# Nanobody edits against shikimate kinase

Target, shikimate kinase from Alphaproteobacteria: MDKNIKASFDKSDGNSGETPDFVPDQPIVLVGLMGVGKTTVGRRLAKRLGLGFVDADEEIEQAAGLTVEEIFSRFGEDYFRDGERRVIARLMEGERQIIATGGGAFMNDETRALILEKAISIWLDADLETLVKRVARRNTRPLLKTGDPAKILAELAAVRNPVYATAHIHVTGNDSPHEITVEKIIEALQR

Starting nanobody (both chains are numbered sequentially): QLQLQESGPGLVKPSETLSLTCTVSGGSINSDYFLWSWIRQPPGKGLEWIGHIFFTGSTNYNPSLKNRVTISVDTSKNQFSLKLSSVTAADTAVYYCARLNLYFEALDSRGQGTLVTVSS

Here is the predicted structure of the unmutated complex.
Amino acid sequence: MDKNIKASFDKSDGNSGETPDFVPDQPIVLVGLMGVGKTTVGRRLAKRLGLGFVDADEEIEQAAGLTVEEIFSRFGEDYFRDGERRVIARLMEGERQIIATGGGAFMNDETRALILEKAISIWLDADLETLVKRVARRNTRPLLKTGDPAKILAELAAVRNPVYATAHIHVTGNDSPHEITVEKIIEALQR
Amino acid sequence: QLQLQESGPGLVKPSETLSLTCTVSGGSINSDYFLWSWIRQPPGKGLEWIGHIFFTGSTNYNPSLKNRVTISVDTSKNQFSLKLSSVTAADTAVYYCARLNLYFEALDSRGQGTLVTVSS
Repeated sequence: MDKNIKASFDKSDGNSGETPDFVPDQPIVLVGLMGVGKTTVGRRLAKRLGLGFVDADEEIEQAAGLTVEEIFSRFGEDYFRDGERRVIARLMEGERQIIATGGGAFMNDETRALILEKAISIWLDADLETLVKRVARRNTRPLLKTGDPAKILAELAAVRNPVYATAHIHVTGNDSPHEITVEKIIEALQR
Repeated sequence: QLQLQESGPGLVKPSETLSLTCTVSGGSINSDYFLWSWIRQPPGKGLEWIGHIFFTGSTNYNPSLKNRVTISVDTSKNQFSLKLSSVTAADTAVYYCARLNLYFEALDSRGQGTLVTVSS
């Protein structure tokens, strides 16, 4: 890093020296199916806007001291959904940040109502073929071992997409680089 | 604690219908987090997915079992069931009901399994 040249710039307020994009007053919450890239897009968006990034599932695990698998197996779905709602509510009350949520978070009526009221919700969408490809690459996902992943994702999308569609902003990434998705989000935020 | 328990006849005659019920306790079938699945393991072979049902009643079946499979759900009894018609000796297997958790894309609960023998 060039130490003495950097001293001649009078504006290096937490960004790479580029002009910051518009930063909304509300937290940003990313919703959408698994495989759509919420975490990757969320981290890149946060870096671009000079905001923090949190993954709600990681925060749920930290709060519980357990993995999500352990929470489901030991305490069940209702306990997980209640904890998920409480953690997401807390994250939205904190500093403005990008919050990536699990695919089912927006399906809970109470959680969705809070997100729609207190945050800018962004539905990251992708076509089925893209989702199948991304899920298949992770080979550690047992979904591929217990059925037809394309049919499973299609069934899940048929149930969930109408609900995701109530999000404030809709962005389709498909088979494009995540940087393109980030640009689309930034354009939508400026409207 | 979530538990899945298979029930039904352990012996079925050729050409008849194999019928099993899975009783779910410690959790609700009526959820968009889960697919309710039937899988089987024939003697000396690996696991074979039979099909699943979503809480909406939407089903998806293994194409190799053609039109012989019907899976249904009874939310009032917290149960789902399998019917496999026109059975042959090739359908002899240990049958498991299972819950696929769509959140982490994995089976997170499975019954103990029940052996169904197709024999005269």

All structures and binding outcomes here are computational predictions, and none has been measured.

## Phe104→Gln

The binder's Phe104, in CDR3, rests against the target's Glu69 and Phe72. Does Phe104→Gln hurt binding?

Yes, predicted binding is weaker, and the starting design remains the current lead. The mutant cannot be placed reliably on the target, so its contacts are unknown, but losing the aromatic packing is a plausible cause.

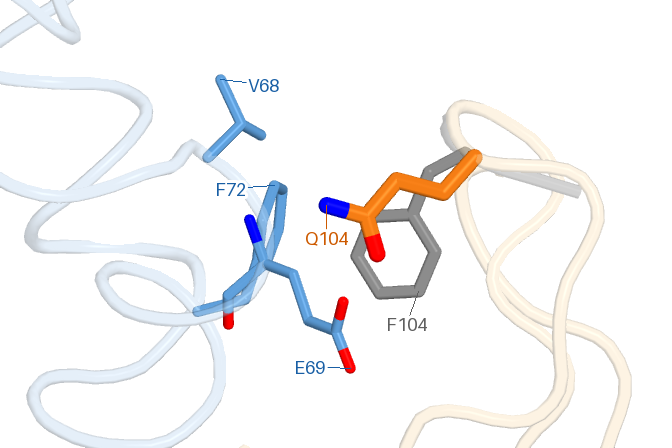
Phe104→Gln near target Val68, Glu69 and Phe72, with the old side chain gray, the new one orange and target residues blue. Here and below, any dashes link polar atoms that lie close in one sampled model; the text counts only contacts that most of the models share.

## Ala106→Lys

Ala106 in CDR3 touches the target's Pro142. With Ala106→Lys, is binding tightened or loosened?

Tightened, according to the prediction, and this mutant becomes the current lead. Lys106 forms a salt bridge with Glu69 on a target helix, which suggests that its reach and positive charge suit this spot.

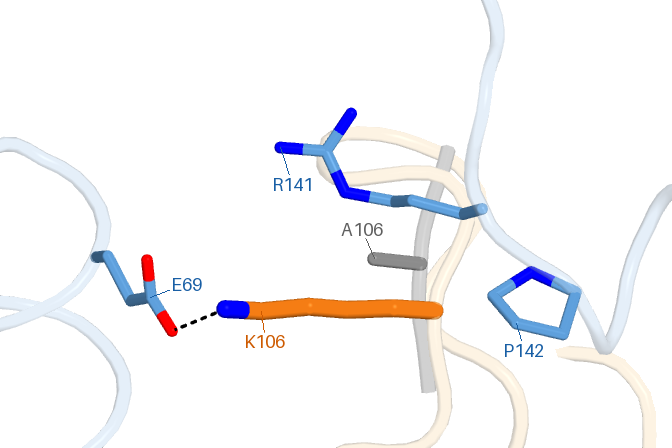
Ala106→Lys beside target Glu69, Arg141 and Pro142.

## Tyr103→Gly

Tyr103 in CDR3 lies against the target's Asp57 and Val68, hydrogen-bonding to the aspartate. Does Tyr103→Gly make the association less stable?

Yes, the modelled association is less stable, and the edit is dropped. Glycine keeps no steady contact, and binder Asp32, Tyr33 and Phe54 also lose contacts. The ring may help seat the wider interface.

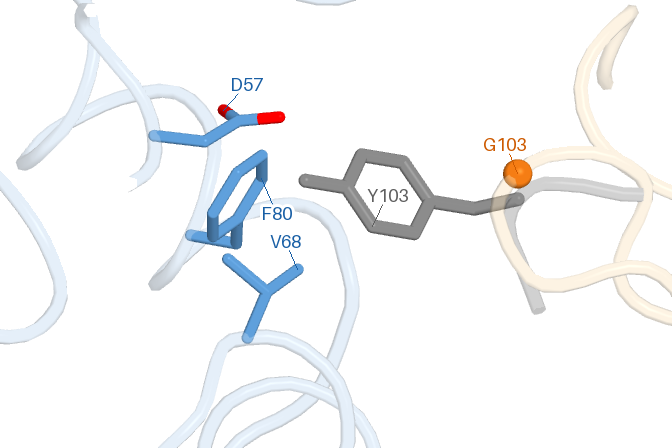
Tyr103→Gly with target Asp57, Val68 and Phe80.

## Lys106→Glu

The binder's Lys106 pairs with the target's Glu69. Does Lys106→Glu give better affinity than the current lead has?

No, predicted affinity is poorer, so lysine stays. Glu106 touches target Pro142 but brings a negative charge close to Glu69, probably turning attraction into repulsion.

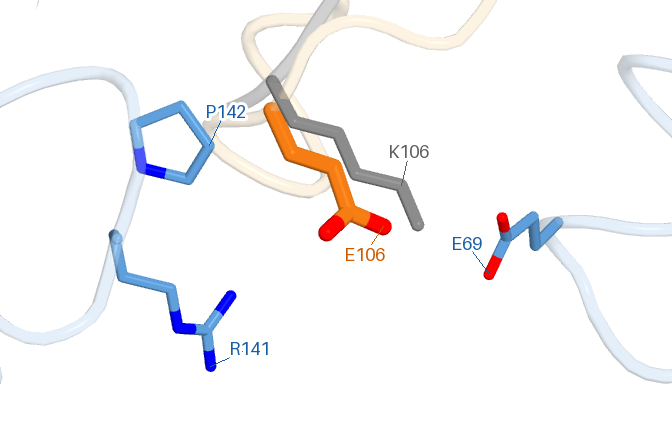
Lys106→Glu beside target Glu69, Arg141 and Pro142.

## Leu100→His

Leu100 in CDR3 only grazes the target's Leu143 and Leu144. Could you tell me whether Leu100→His improves affinity?

No, computed affinity is steady, and the current lead stands. Histidine sits more fully against both leucines, while binder Glu105 loses contact with target Met34. The gain and loss may cancel.

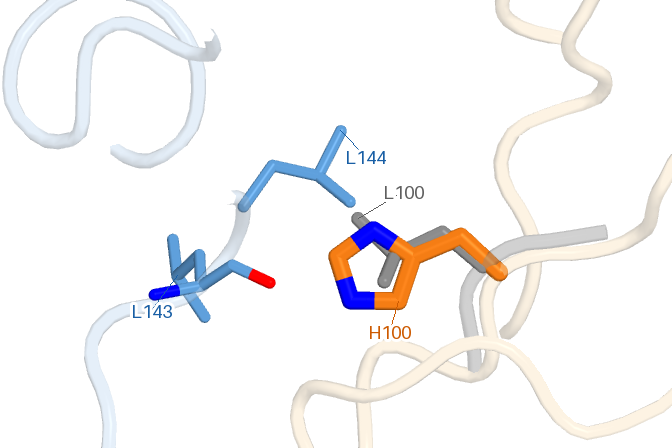
Leu100→His next to target Leu143 and Leu144.

## Asn60→Asp

Asn60 in CDR2 leans on the target's Lys151. Does Asn60→Asp hurt binding?

No, it is predicted to help, and it joins Lys106 in the current lead. Asp60 still touches Lys151 and hydrogen-bonds to the backbone of target Asp148. Binder His52 gains a hydrogen bond to the backbone of target Thr146, though binder Glu105 parts from target Met34. A carboxylate likely suits a site with a backbone donor and a nearby positive charge.

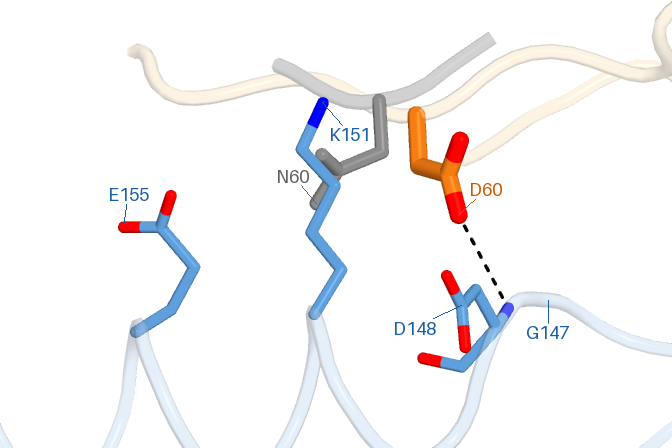
Asn60→Asp among target Gly147, Asp148, Lys151 and Glu155.

## Tyr103→Asn

The binder's Tyr103 still contacts target Val68 and hydrogen-bonds to Asp57. With Tyr103→Asn, is binding tightened or loosened?

Greatly loosened in the prediction, so tyrosine stays. Asn103 finds no lasting contact, and the interface shifts elsewhere: binder Thr56 gains a hydrogen bond to target Glu155, while binder Asp32 loses its salt bridge to target Arg81. Like glycine, asparagine seems too small to replace the ring.

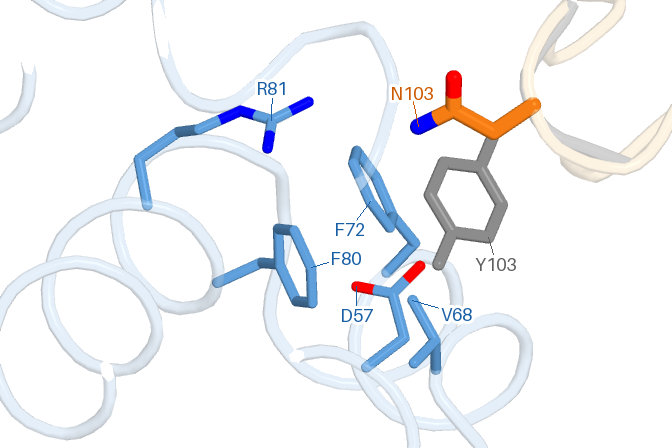
Tyr103→Asn with target Asp57, Val68, Phe72, Phe80 and Arg81.

## Tyr33→Asn

Tyr33 in CDR1 presses against the target's Phe72, Glu77, Arg81 and Gly104. Does Tyr33→Asn make the association less stable?

No, the computed association becomes more stable, and the edit is carried forward. Asn33 merely brushes target Phe72, Glu77, Arg81 and Arg160. Binder Asp32 escapes the like charge of target Glu77 but loses its salt bridge to Arg81. Relief of crowding or repulsion is possible, though the contacts do not clearly explain the gain.

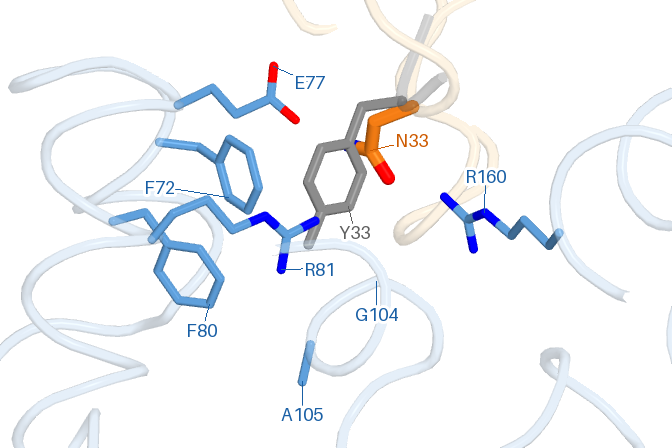
Tyr33→Asn among target Phe72, Glu77, Arg81, Gly104 and Arg160.

## Asp32→Trp

Asp32 in CDR1 touches the target's Val159 and holds Arg160 through a salt bridge and a backbone hydrogen bond. Does Asp32→Trp give better affinity than the current lead has?

No, predicted affinity is far poorer, and aspartate is retained. Tryptophan meets target Met107 and Val159 and keeps the backbone bond, but the salt bridge disappears and binder Phe55 loses its contact with Val159. The added bulk apparently cannot repay those losses.

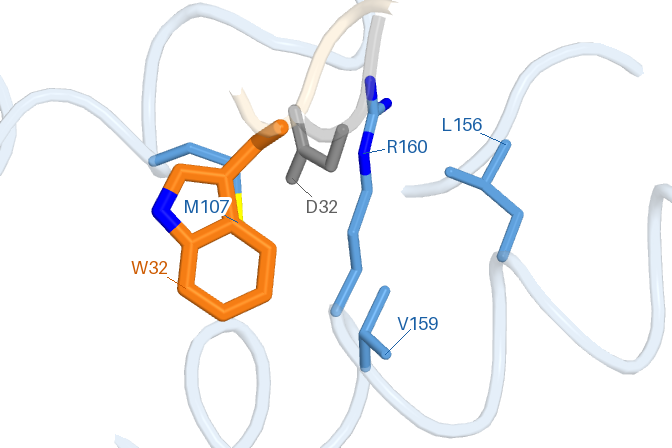
Asp32→Trp near target Met107, Leu156, Val159 and Arg160.

## Thr59→Trp

Thr59 in CDR2 hydrogen-bonds through its backbone to the target's Lys151. Can you say whether Thr59→Trp improves affinity?

No, modelled affinity holds steady, and the edit is left behind. Trp59 makes the same backbone bond, so the side chain probably matters little here.

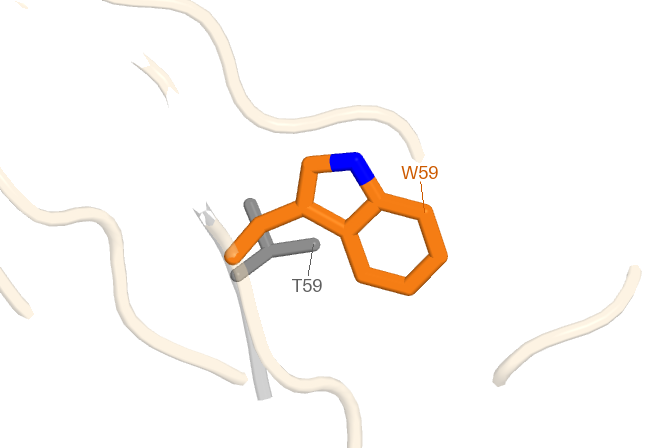
Thr59→Trp, with no target residue close enough to be drawn.

## Glu105→Met

Glu105 in CDR3 forms a salt bridge with the target's Arg138. Does Glu105→Met hurt binding?

No, predicted binding improves, making this mutant the current lead. Met105 nestles against target Met34 and Ile152. Binder Asn33 gains a hydrogen bond to target Arg81, and binder Asp60 a salt bridge to target Lys151, although binder Asp32 again nears target Glu77. Hydrophobic packing and these new polar contacts seem to outweigh the lost charge pair.

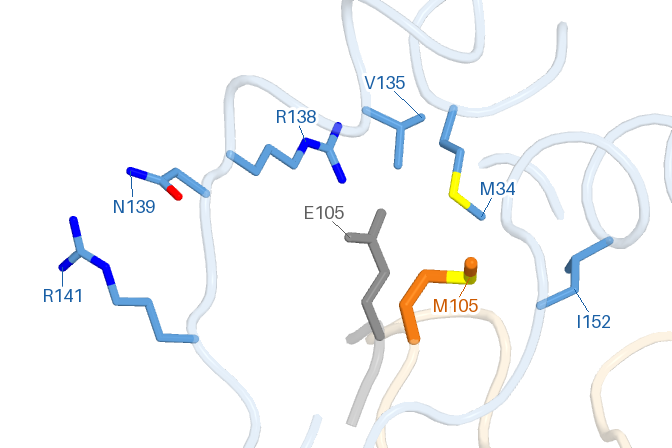
Glu105→Met among target Met34, Arg138, Arg141 and Ile152.

## Leu102→Gly

Leu102 in CDR3 sits against Leu156 on a target helix. With Leu102→Gly, is binding tightened or loosened?

Sharply loosened, by the look of the model, so leucine stays. Glycine only skims target Met34 and Leu156. Binder Tyr103 loses packing against target Asp57 and Phe72, and binder Asn33 loses its bond to target Arg81. Leucine likely both fills hydrophobic space and braces its neighbours.

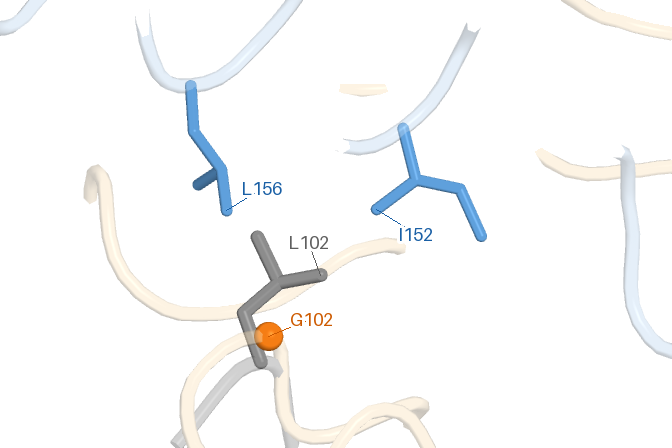
Leu102→Gly beside target Ile152 and Leu156.

## Phe34→Glu

Phe34 in CDR1 contacts the target's Phe72 and Glu77. Does Phe34→Glu make the association less stable?

Yes, predicted stability falls, and the current lead is unchanged. The ring's contacts vanish and Glu34 lies close to target Glu77, which binder Asn33 now touches. Repulsion between the two glutamates is the likely cost.

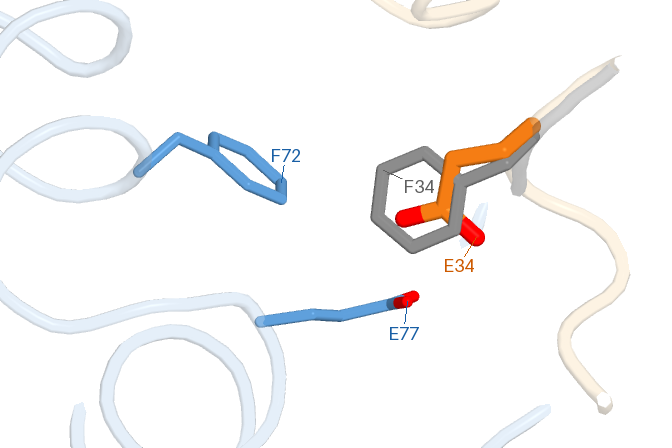
Phe34→Glu next to target Phe72 and Glu77.

## Tyr103→Phe

The binder's Tyr103 fits against target Asp57, Val68 and Phe72, with a hydrogen bond to Asp57. Does Tyr103→Phe give better affinity than the current lead has?

No, expected affinity is about equal, and tyrosine remains. Phenylalanine gives up the hydrogen bond but preserves the packing and also reaches target Phe80. Set beside the glycine and asparagine mutants, this suggests that the ring matters more than the hydroxyl.

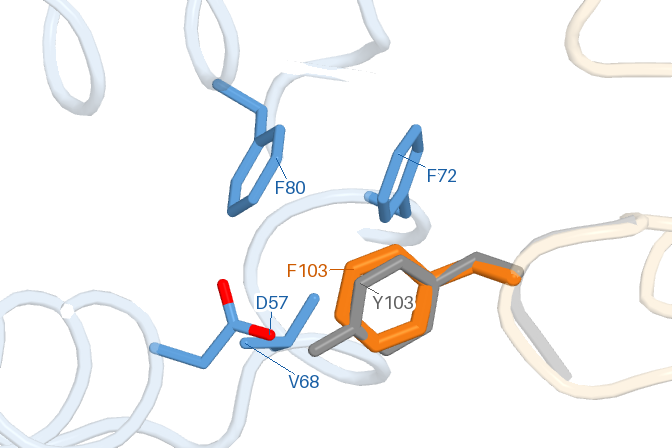
Tyr103→Phe with target Asp57, Val68, Phe72 and Phe80.

## Asn101→Leu

Asn101 in CDR3 makes only glancing contact with the target's Phe72. Would you tell me whether Asn101→Leu improves affinity?

No, computed affinity drops, and the edit is discarded. Leu101 settles on target Phe72 while binder Phe104 loses its own contact there. Leucine may displace a better partner, a cost that a new hydrogen bond from binder Asn33 to target Glu77 apparently fails to cover.

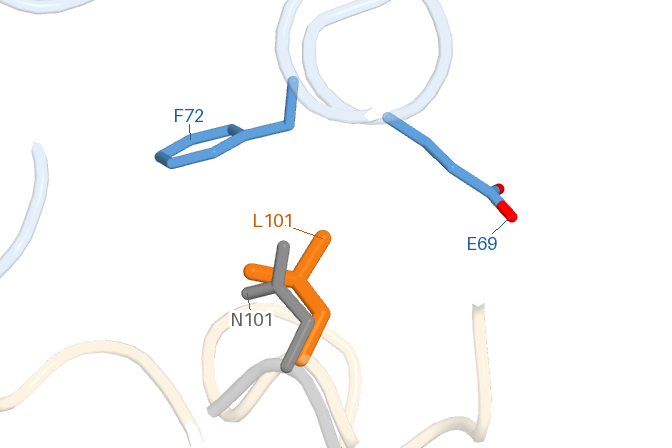
Asn101→Leu near target Glu69 and Phe72.

## Phe34→Asn

The binder's Phe34 lies against target Phe72 and Glu77. Does Phe34→Asn hurt binding?

No, predicted binding is essentially unchanged, and phenylalanine is kept. Asn34 scarcely reaches Glu77, and binder Asp32 loses its backbone bond to target Arg160. New contacts from binder Asn33 to target Glu77 and from binder Tyr103 to target Phe80 may compensate. Glutamate's penalty here therefore probably owes more to its charge than to the missing ring.

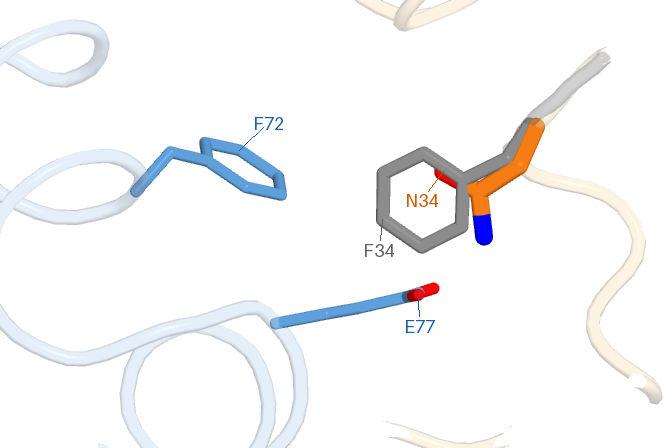
Phe34→Asn next to target Phe72 and Glu77.

## Tyr33→Asn + Asn60→Asp + Glu105→Met + Ala106→Lys

The best design overall carries these four edits. Its interface is confidently modelled, and its predicted binding is far better than that of the start.

Final nanobody: QLQLQESGPGLVKPSETLSLTCTVSGGSINSDNFLWSWIRQPPGKGLEWIGHIFFTGSTDYNPSLKNRVTISVDTSKNQFSLKLSSVTAADTAVYYCARLNLYFMKLDSRGQGTLVTVSS

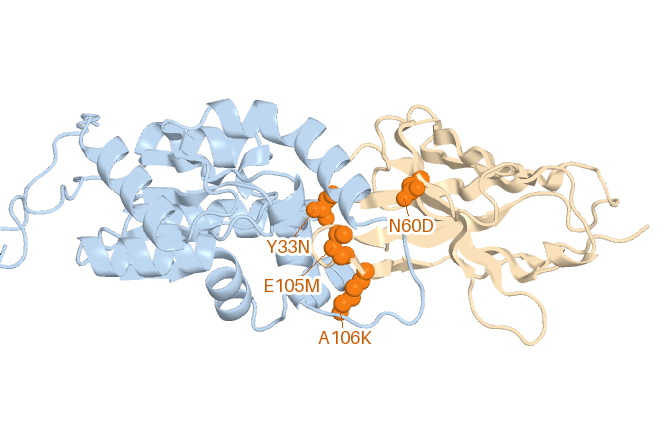
The whole final complex, with the target pale blue, the binder pale orange and side chains that differ from the start as orange spheres.

## What does this target want from a binder?

The predictions favor a hydrophobic stretch in CDR3: leucine at 102 against target Leu156, tyrosine or phenylalanine at 103 against target Asp57, Val68 and Phe72, phenylalanine at 104 by target Glu69 and Phe72, and methionine at 105 against target Met34 and Ile152.

Around that core they favor complementary charges, with binder Asp32, Asp60 and Lys106 facing target Arg160, Lys151 and Glu69 respectively. At binder position 33, the smaller asparagine is preferred to tyrosine. Binder Asn34, Trp59 and His100 are each tolerated without predicted benefit.

The predictions argue against acidic side chains at binder positions 34 and 106, which face target glutamates, and against leucine at 101. The largest predicted losses come from replacing binder Asp32 with tryptophan, Leu102 with glycine or Tyr103 with asparagine.